Interviewer: The target is a carboxymuconolactone decarboxylase family protein from Hyphomicrobiales, possibly a single domain of it. Which surface does the binder, an antibody Fv, cover?

Target sequence: MAIDLDRIPSTYLQDYHPEVGDSFKAMRQAIATGPLDYETCEYIVIASFAQAGFEEPLKIHVTRMLNRGTPIANVKHAVEVTLGATTPLFAVVRALRWIDEAVAENAKA

Starting heavy and light chains: VH: EVKLEESGGGLVQPGGSMKLSCAASGFKLELFLLDWVRQSPEKGLEWVAEIDDDYYGDATNYAESVKGRFTISRDDSRSVVYLQMNNLKPEDTGIYYCTGKALPYWGQGTTLTVSS VL: DIVLTQSPASLAVSLGQRATISCRASESIKSGSSSSLNWFQQKAGQPPKFLIYATSELASGVPARFSGSGSGTDFSLIIHPVEEDDTAVYFCQQKENDKLTFGGGTKLEIK

The two are predicted to dock like this:
């Protein structure tokens, strides 16, 4: 069976190497049993992608938040909160622009 | 186009089993949390089960009335969500919809009738 | 479980006027989050359709004449101006503590 190149990274890995991909999903499920709710965990993850400059995973996770009904202003604010800590101005603004792009792409779907 | 299509309903005797399918097209199912919701004249709209997106390992949650009897699952490579229903009761009768929070419409539904 | 009580059970509104539908929760729920109060429309013979999520955010393709508001235990759906196509049953839904519950519905008729 040919691998679908349009798959997101986690499902691509699961198709390519099921044992590793399944273990990654199990780890993510275990993390979700913690005390922070889904939105709070995703805000932290998105802010980390913003600092690291990881455009693709940032946009994927923003799209997941939109598909769950999270207001886009909350996602942007989570990135803004890191300004002045470890995330410099240019990285915050870059991430805010990436969020706008993800919203525009999601609206076309 | 974005579309959800439910199938697999029918007539079944109490105590029987049935498996429902929800086929997704026009979007990347792995990015969505999906729910099964049922509707009957007696109870109106009633949530049944939920499966999270693949990032959180397809975590599941169930209404108390179906816990232990129903199992929700997903196959993102086939773009399908399933609902396995065991030990069916007359009160499980209704129209079963699958739905996503950001989708503009639910599917058309599939009808389950549990009757002797 | 949080019980949602809608009022009125039905109402008839003249074309172009304002329709207000209330949803009261048995326990406080947070507004403005993905786990707060949603609104759905169901026309006769059709599946339900999303109108509003997170208390006040319009779903894709929903016209601006629909609006939602509220906090705590009291929430409202407002349709203004009402059009003939708005004849339907409207219901609220909430997802607090990962448990979904639905209101009993409000039937809107256009005079």
């Amino acid at each position: 069976m040919a691998i679908d190149l349009d798959r997101i990274p986690s499902t691509y890995l699961q198709d390519y190497h099921p044992e590793v991909g399944d273990s990654f999903k199990a780890m993510r499920q275990a993390i979700a049993t913690g005390p922070l709710d889904y939105e709070t965990c995703e805000y932290i993850v998105i802010a980390s992608f913003a600092q690291a400059g990881f455009e693709e995973p940032l946009k994927i996770h923003v799209t997941r938040m939109l598909n769950r009904g999270t207001p886009i202003a909350n996602v942007k604010h989570a990135v803004e909160v890191t300004l002045g800590a470890t995330t410099p101005l240019f990285a915050v603004v870059r991430a805010l622009r990436w969020i706008d792009e993800a919203v525009a792409e999601n609206a076309k779907a | 186009e974005v579309k959800l299509e439910e199938s697999g309903g029918g007539l079944v005797q109490p105590g029987g089993s049935m498996k429902l399918s929800c086929a997704a097209s026009g979007f990347k199912l792995e990015l969505f949390l999906l729910d099964w919701v049922r509707q009957s004249p007696e109870k109106g709209l009633e949530w049944v089960a939920e499966i999270d997106d693949d990032y959180y390992g397809d975590a599941t949650n169930y209404a108390e009335s179906v816990k232990g009897r129903f199992t929700i699952s997903r196959d993102d490579s086939r773009s399908v969500v399933y609902l396995q229903m065991n030990n069916l009761k007359p009160e499980d009768t209704g129209i079963y919809y699958c739905t996503g929070k950001a989708l503009p419409y639910w599917g058309q539904g599939t009808t389950l009738t549990v009757s002797s | 479980d949080i019980v949602l009580t809608q009022s009125p059970a039905s109402l008839a509104v003249s074309l172009g006027q304002r329709a207000t539908i209330s949803c009261r929760a048995s326990e406080s729920i947070k507004s403005g989050s993905s786990s707060s109060l949603n609104w759905f429309q169901q026309k006769a013979g059709q599946p339900p359709k999303f109108l509003i999520y997170a208390t006040s955010e319009l779903a894709s393709g929903v016209p601006a004449r629909f609006s939602g508001s509220g906090s705590g235990t009291d929430f409202s759906l407002i349709i203004h101006p009402v059009e003939e196509d708005d004849t339907a049953v409207y219901f609220c839904q909430q997802k607090e503590n990962d448990k979904l519950t639905f209101g009993g519905g409000t039937k809107l008729e256009i005079k």

Designer: A largely helical face rich in arginine, including target R28, R64 and R68, plus a stretch near the N-terminus. Numbering runs sequentially along each chain. Every structure and binding effect here is computed, with nothing measured.

Interviewer: Does heavy-chain E30S reduce affinity for the target?

Designer: No, predicted affinity stays about the same. In CDR-H1, glutamate forms a salt bridge with target R7, packs against I8 and T11, and hydrogen-bonds to T11. Serine trades these for a backbone hydrogen bond to target R64, and heavy-chain K28 and D54 each lose a hydrogen bond. The glutamate appears dispensable.

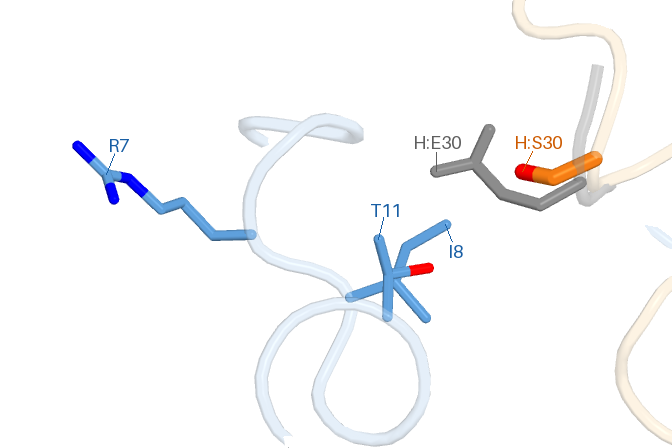
Heavy-chain E30S beside target R7, I8 and T11, with the old side chain gray, the new one orange and target residues blue. The close-ups each come from a single predicted structure, whose polar contacts are dashed; the text follows the consensus of the predictions, so the two can differ.

Interviewer: I need something at least as good as the working design. Does light-chain A54M clear that bar?

Designer: It is predicted to match it, so alanine stays. This CDR-L2 residue only grazes target G69 and P71. Methionine offers more reach, but its placement is uncertain.

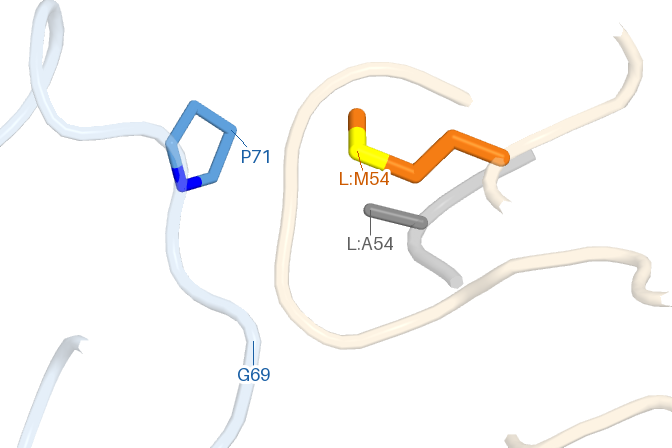
Light-chain A54M near target G69 and P71.

Interviewer: How does heavy-chain K101Y affect the bound state?

Designer: The modelled bound state is about as stable as before. The CDR-H3 lysine rests against target R68. Tyrosine cannot be placed reliably, but the tie suggests that a positive charge is not essential here.

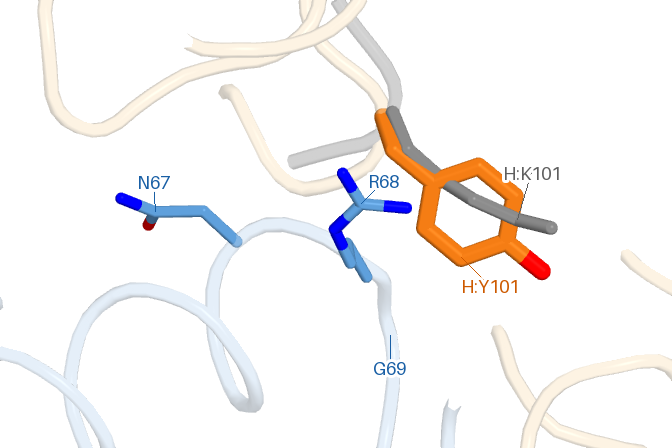
Heavy-chain K101Y with target N67, R68 and G69.

Interviewer: Would heavy-chain L31T be a step backward?

Designer: In the prediction, it is more like standing still. The CDR-H1 leucine packs against target I8 and R64. Threonine keeps R64, gives up I8 and hydrogen-bonds to N67, while heavy-chain K28 swaps a hydrogen bond to target D6 for a salt bridge with D4. The polar gains may offset the lost packing.

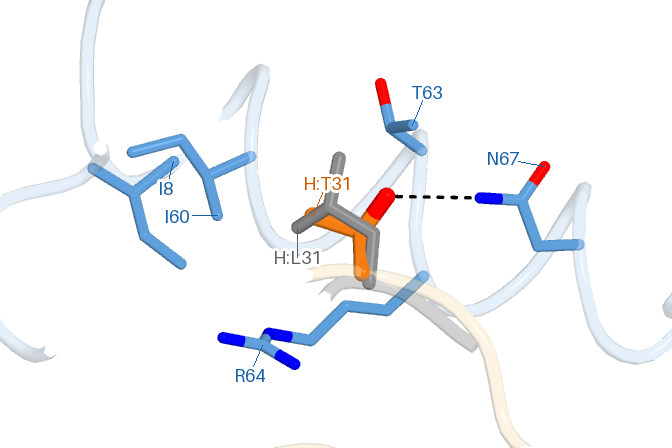
Heavy-chain L31T among target I8, R64 and N67.

Interviewer: Weaker or stronger with heavy-chain G57S?

Designer: Neither, as computed. This CDR-H2 glycine lies just within reach of target K25, R28 and Q29. Serine adds a hydrogen bond to the K25 backbone, perhaps worth little because water can do the same job. The starting sequence remains the working design.

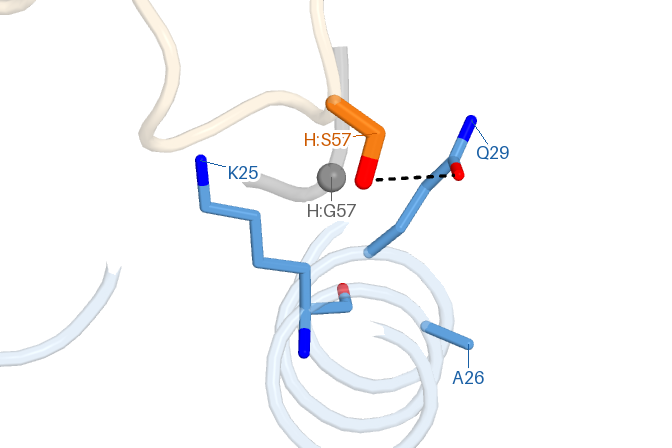
Heavy-chain G57S near target K25 and Q29.

Interviewer: Does light-chain S34G reduce affinity?

Designer: No, predicted affinity holds. The CDR-L1 serine hydrogen-bonds to target E39 through both side chain and backbone. Glycine retains the backbone bond, and heavy-chain D54 gains one to target T11. The serine hydroxyl seems to matter little.

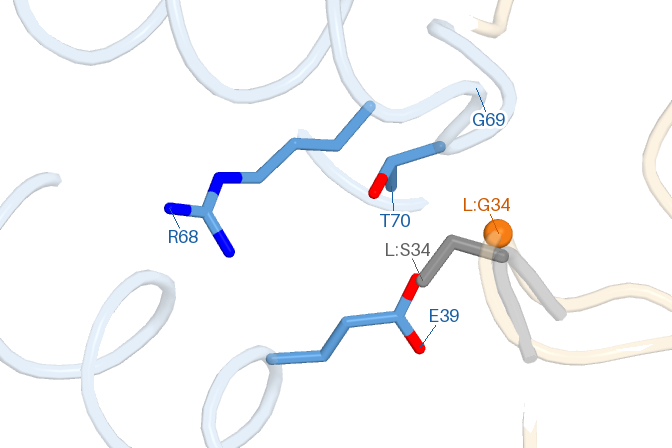
Light-chain S34G beside target E39.

Interviewer: Does heavy-chain D52S measure up to the working design?

Designer: Yes, it is predicted to draw level, though it is not adopted. The CDR-H2 aspartate forms a salt bridge with target R68. Serine's position is unclear, but it has no charge, so that pairing looks replaceable.

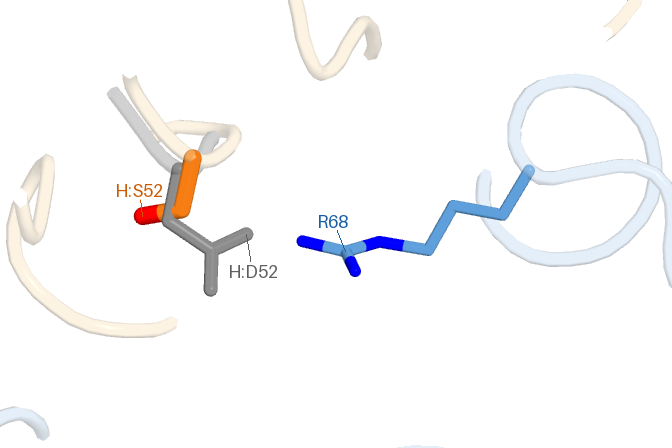
Heavy-chain D52S with target R68.

Interviewer: What does heavy-chain G57W do to the bound state?

Designer: It stabilises the modelled complex and enters the working design. Where glycine offered almost nothing, tryptophan lies against target K25, R28, Q29 and A32. Heavy-chain D54 loses its bonds to target S10 and R64, and heavy-chain Y56 leaves A32. Covering the helix with a broad ring probably outweighs those losses, something serine is too small to do.

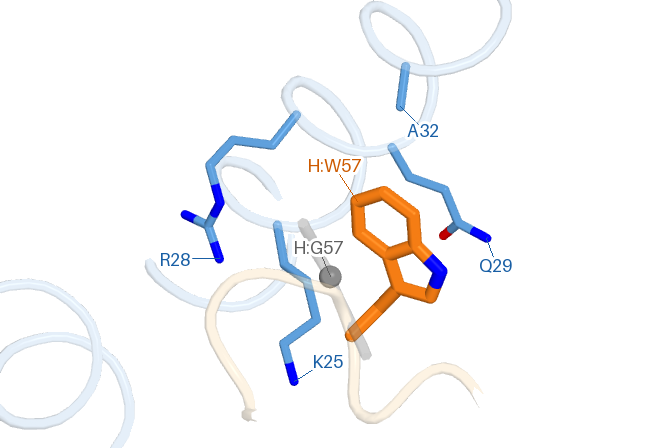
Heavy-chain G57W with target K25, R28, Q29 and A32.

Interviewer: Is heavy-chain F32N a step backward?

Designer: Yes, predicted binding worsens. The CDR-H1 phenylalanine packs against target N67. Asparagine has no dependable pose, so I can only infer that a small amide replaces the ring's surface poorly.

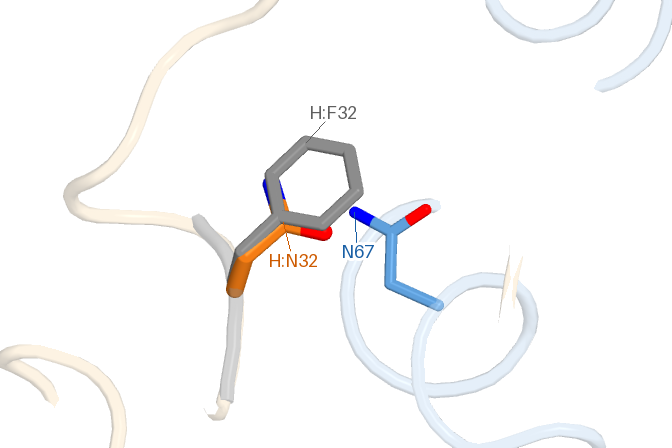
Heavy-chain F32N beside target N67.

Interviewer: Weaker or stronger with heavy-chain D53E?

Designer: Much weaker, the prediction says. This CDR-H2 aspartate packs against target R64 and forms a salt bridge with it. Glutamate's placement is unresolved. Since the charge is unchanged, its extra methylene may spoil a close fit.

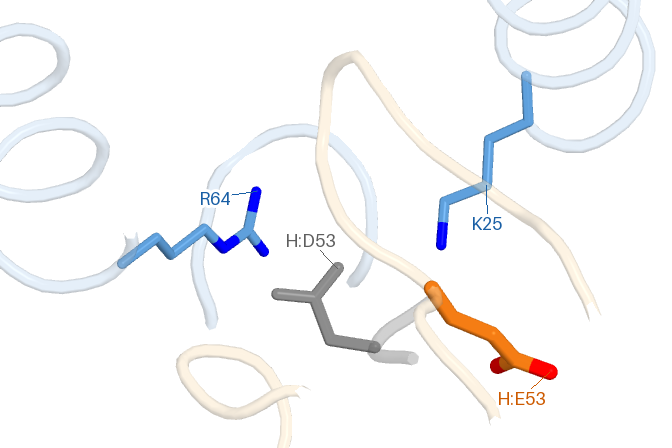
Heavy-chain D53E near target K25 and R64.

Interviewer: Does heavy-chain L31Q lower affinity?

Designer: Yes, predicted affinity falls sharply. In the working design, leucine packs against target I8, T63 and R64, and its backbone hydrogen-bonds to N67. Glutamine cannot be positioned with confidence. Threonine was tolerated earlier, so polarity alone is an unlikely cause; a long polar side chain may fit badly here.

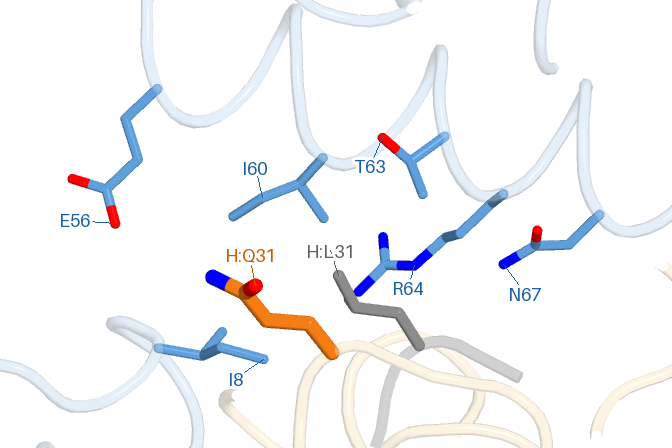
Heavy-chain L31Q among target I8, T63, R64 and N67.

Interviewer: Is heavy-chain E30I at least as good as the working design?

Designer: Yes, it is predicted to surpass it by a wide margin, and it joins G57W. Glutamate's bonds to target R7 and T11 go, and isoleucine packs against L5 and I8. Heavy-chain K28 and L31 also gain contact with L5, and K28 forms a salt bridge with target D6. The likely benefit is a hydrophobic cluster, which serine could not supply.

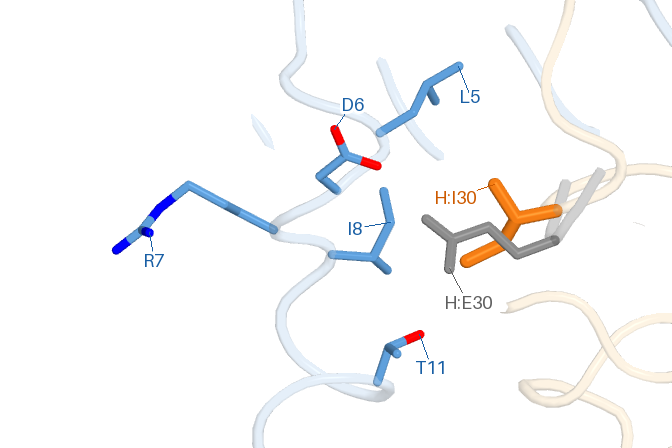
Heavy-chain E30I with target L5, R7, I8 and T11.

Interviewer: How would you characterise the effect of light-chain S33N on the bound state?

Designer: It is essentially unaltered in the model, so serine stays. In CDR-L1, serine brushes target E39, P71 and N74, and asparagine just E39 and N74. Heavy-chain Y55 gains contact with target S10, while light-chain Y53 loses G69. Neither side chain at this edge appears to contribute much.

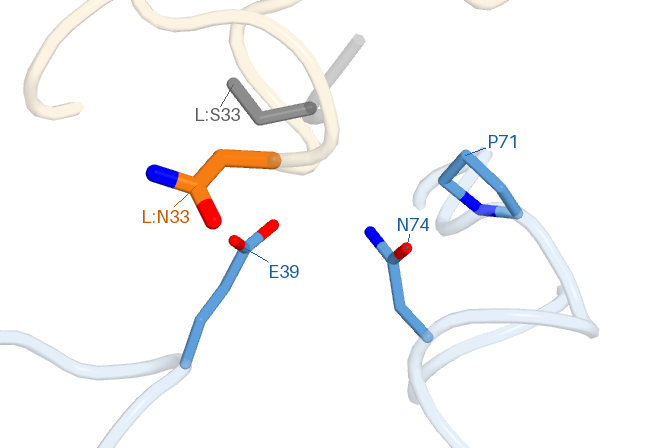
Light-chain S33N near target E39, P71 and N74.

Interviewer: Would heavy-chain D52E set the binder back?

Designer: Yes, computed binding is weaker. Glutamate keeps the salt bridge with target R68, but heavy-chain Y56 no longer packs against target R64. Given that serine was tolerated, size may matter more than charge, with the longer side chain disturbing the loop.

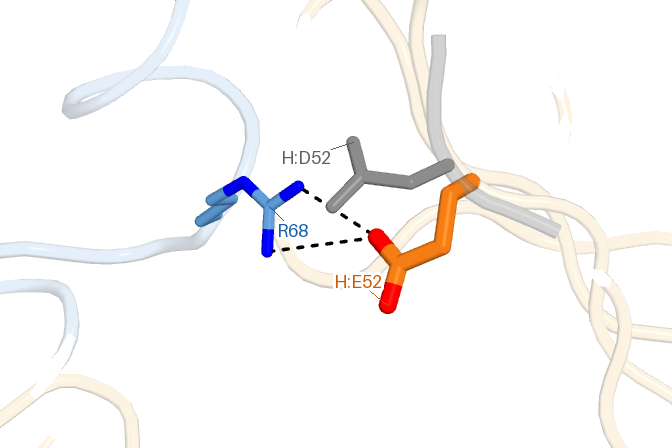
Heavy-chain D52E beside target R68.

Interviewer: Weaker or stronger with heavy-chain K101R?

Designer: Stronger by prediction, and it is carried forward. Arginine packs against target R68 as lysine did, and heavy-chain Y55 gains contact with target S10. That contact also appeared with light-chain S33N without benefit, so the contacts do not really explain the gain.

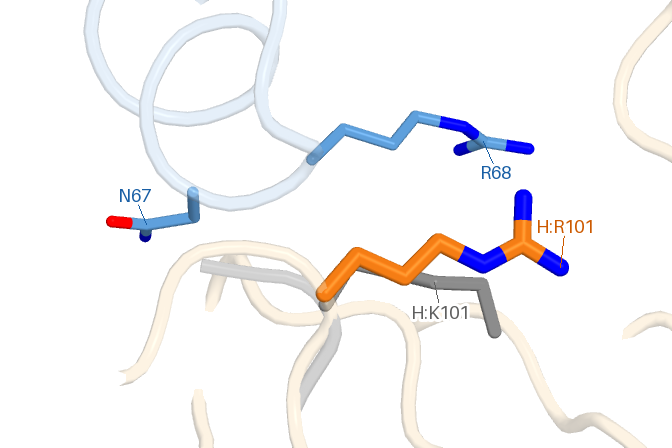
Heavy-chain K101R with target N67 and R68.

Interviewer: Does heavy-chain D53E reduce affinity in this working design?

Designer: Yes, the predicted drop is again large. Aspartate still packs and pairs with target R64, and glutamate again has no reliable pose. The repeat supports the idea that this site needs the shorter acid.

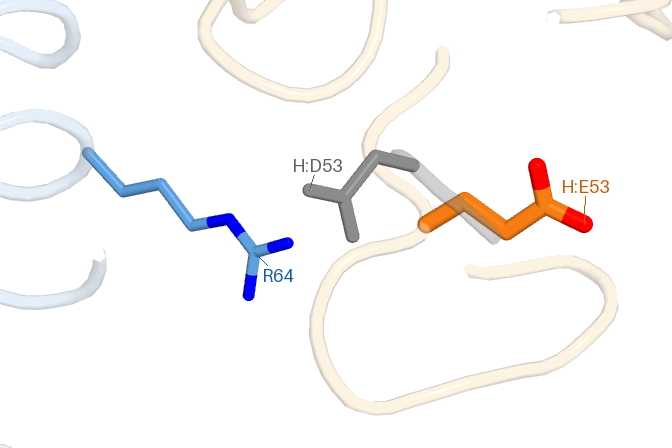
Heavy-chain D53E beside target R64.

Interviewer: Which design is best overall?

Designer: The one with heavy-chain E30I+G57W+K101R and an unchanged light chain. It is predicted to bind far better than the start, although confidence in its interface is only moderate.

Its sequence: VH: EVKLEESGGGLVQPGGSMKLSCAASGFKLILFLLDWVRQSPEKGLEWVAEIDDDYYWDATNYAESVKGRFTISRDDSRSVVYLQMNNLKPEDTGIYYCTGRALPYWGQGTTLTVSS VL: DIVLTQSPASLAVSLGQRATISCRASESIKSGSSSSLNWFQQKAGQPPKFLIYATSELASGVPARFSGSGSGTDFSLIIHPVEEDDTAVYFCQQKENDKLTFGGGTKLEIK

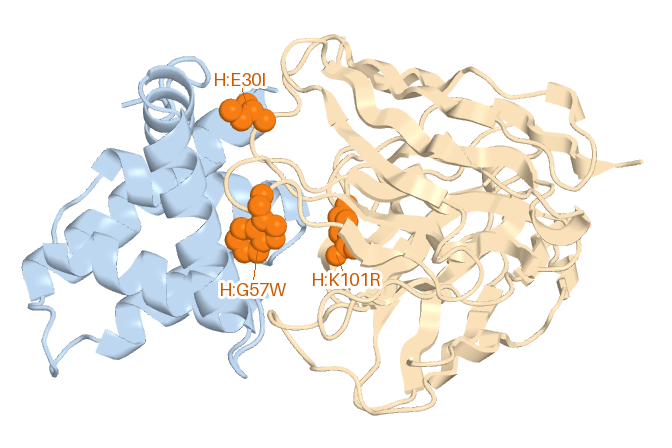
The whole final complex, target pale blue and binder pale orange, with side chains that differ from the start as orange spheres.

Interviewer: So what does this target want from a binder?

Designer: The predictions favor nonpolar cover beside closely fitted charges, mostly from the heavy chain. Heavy-chain I30 and L31 cluster around target L5, with I30 also reaching I8. Heavy-chain W57 spreads a large ring over target R28, Q29 and A32, and heavy-chain F32 supplies another against N67. Heavy-chain Y55 and Y56, never varied, pack against target R64 and hydrogen-bond to R28 and E42 respectively.

At the target's arginines, the predictions favor aspartate at heavy-chain 53 facing R64, with a short side chain at heavy-chain 52 and arginine at heavy-chain 101 facing R68. They argue against lengthening either aspartate to glutamate, or placing glutamine at heavy-chain 31 or asparagine at heavy-chain 32. The light-chain edits tried, and swaps that mainly add a hydrogen bond, bring no clear predicted gain.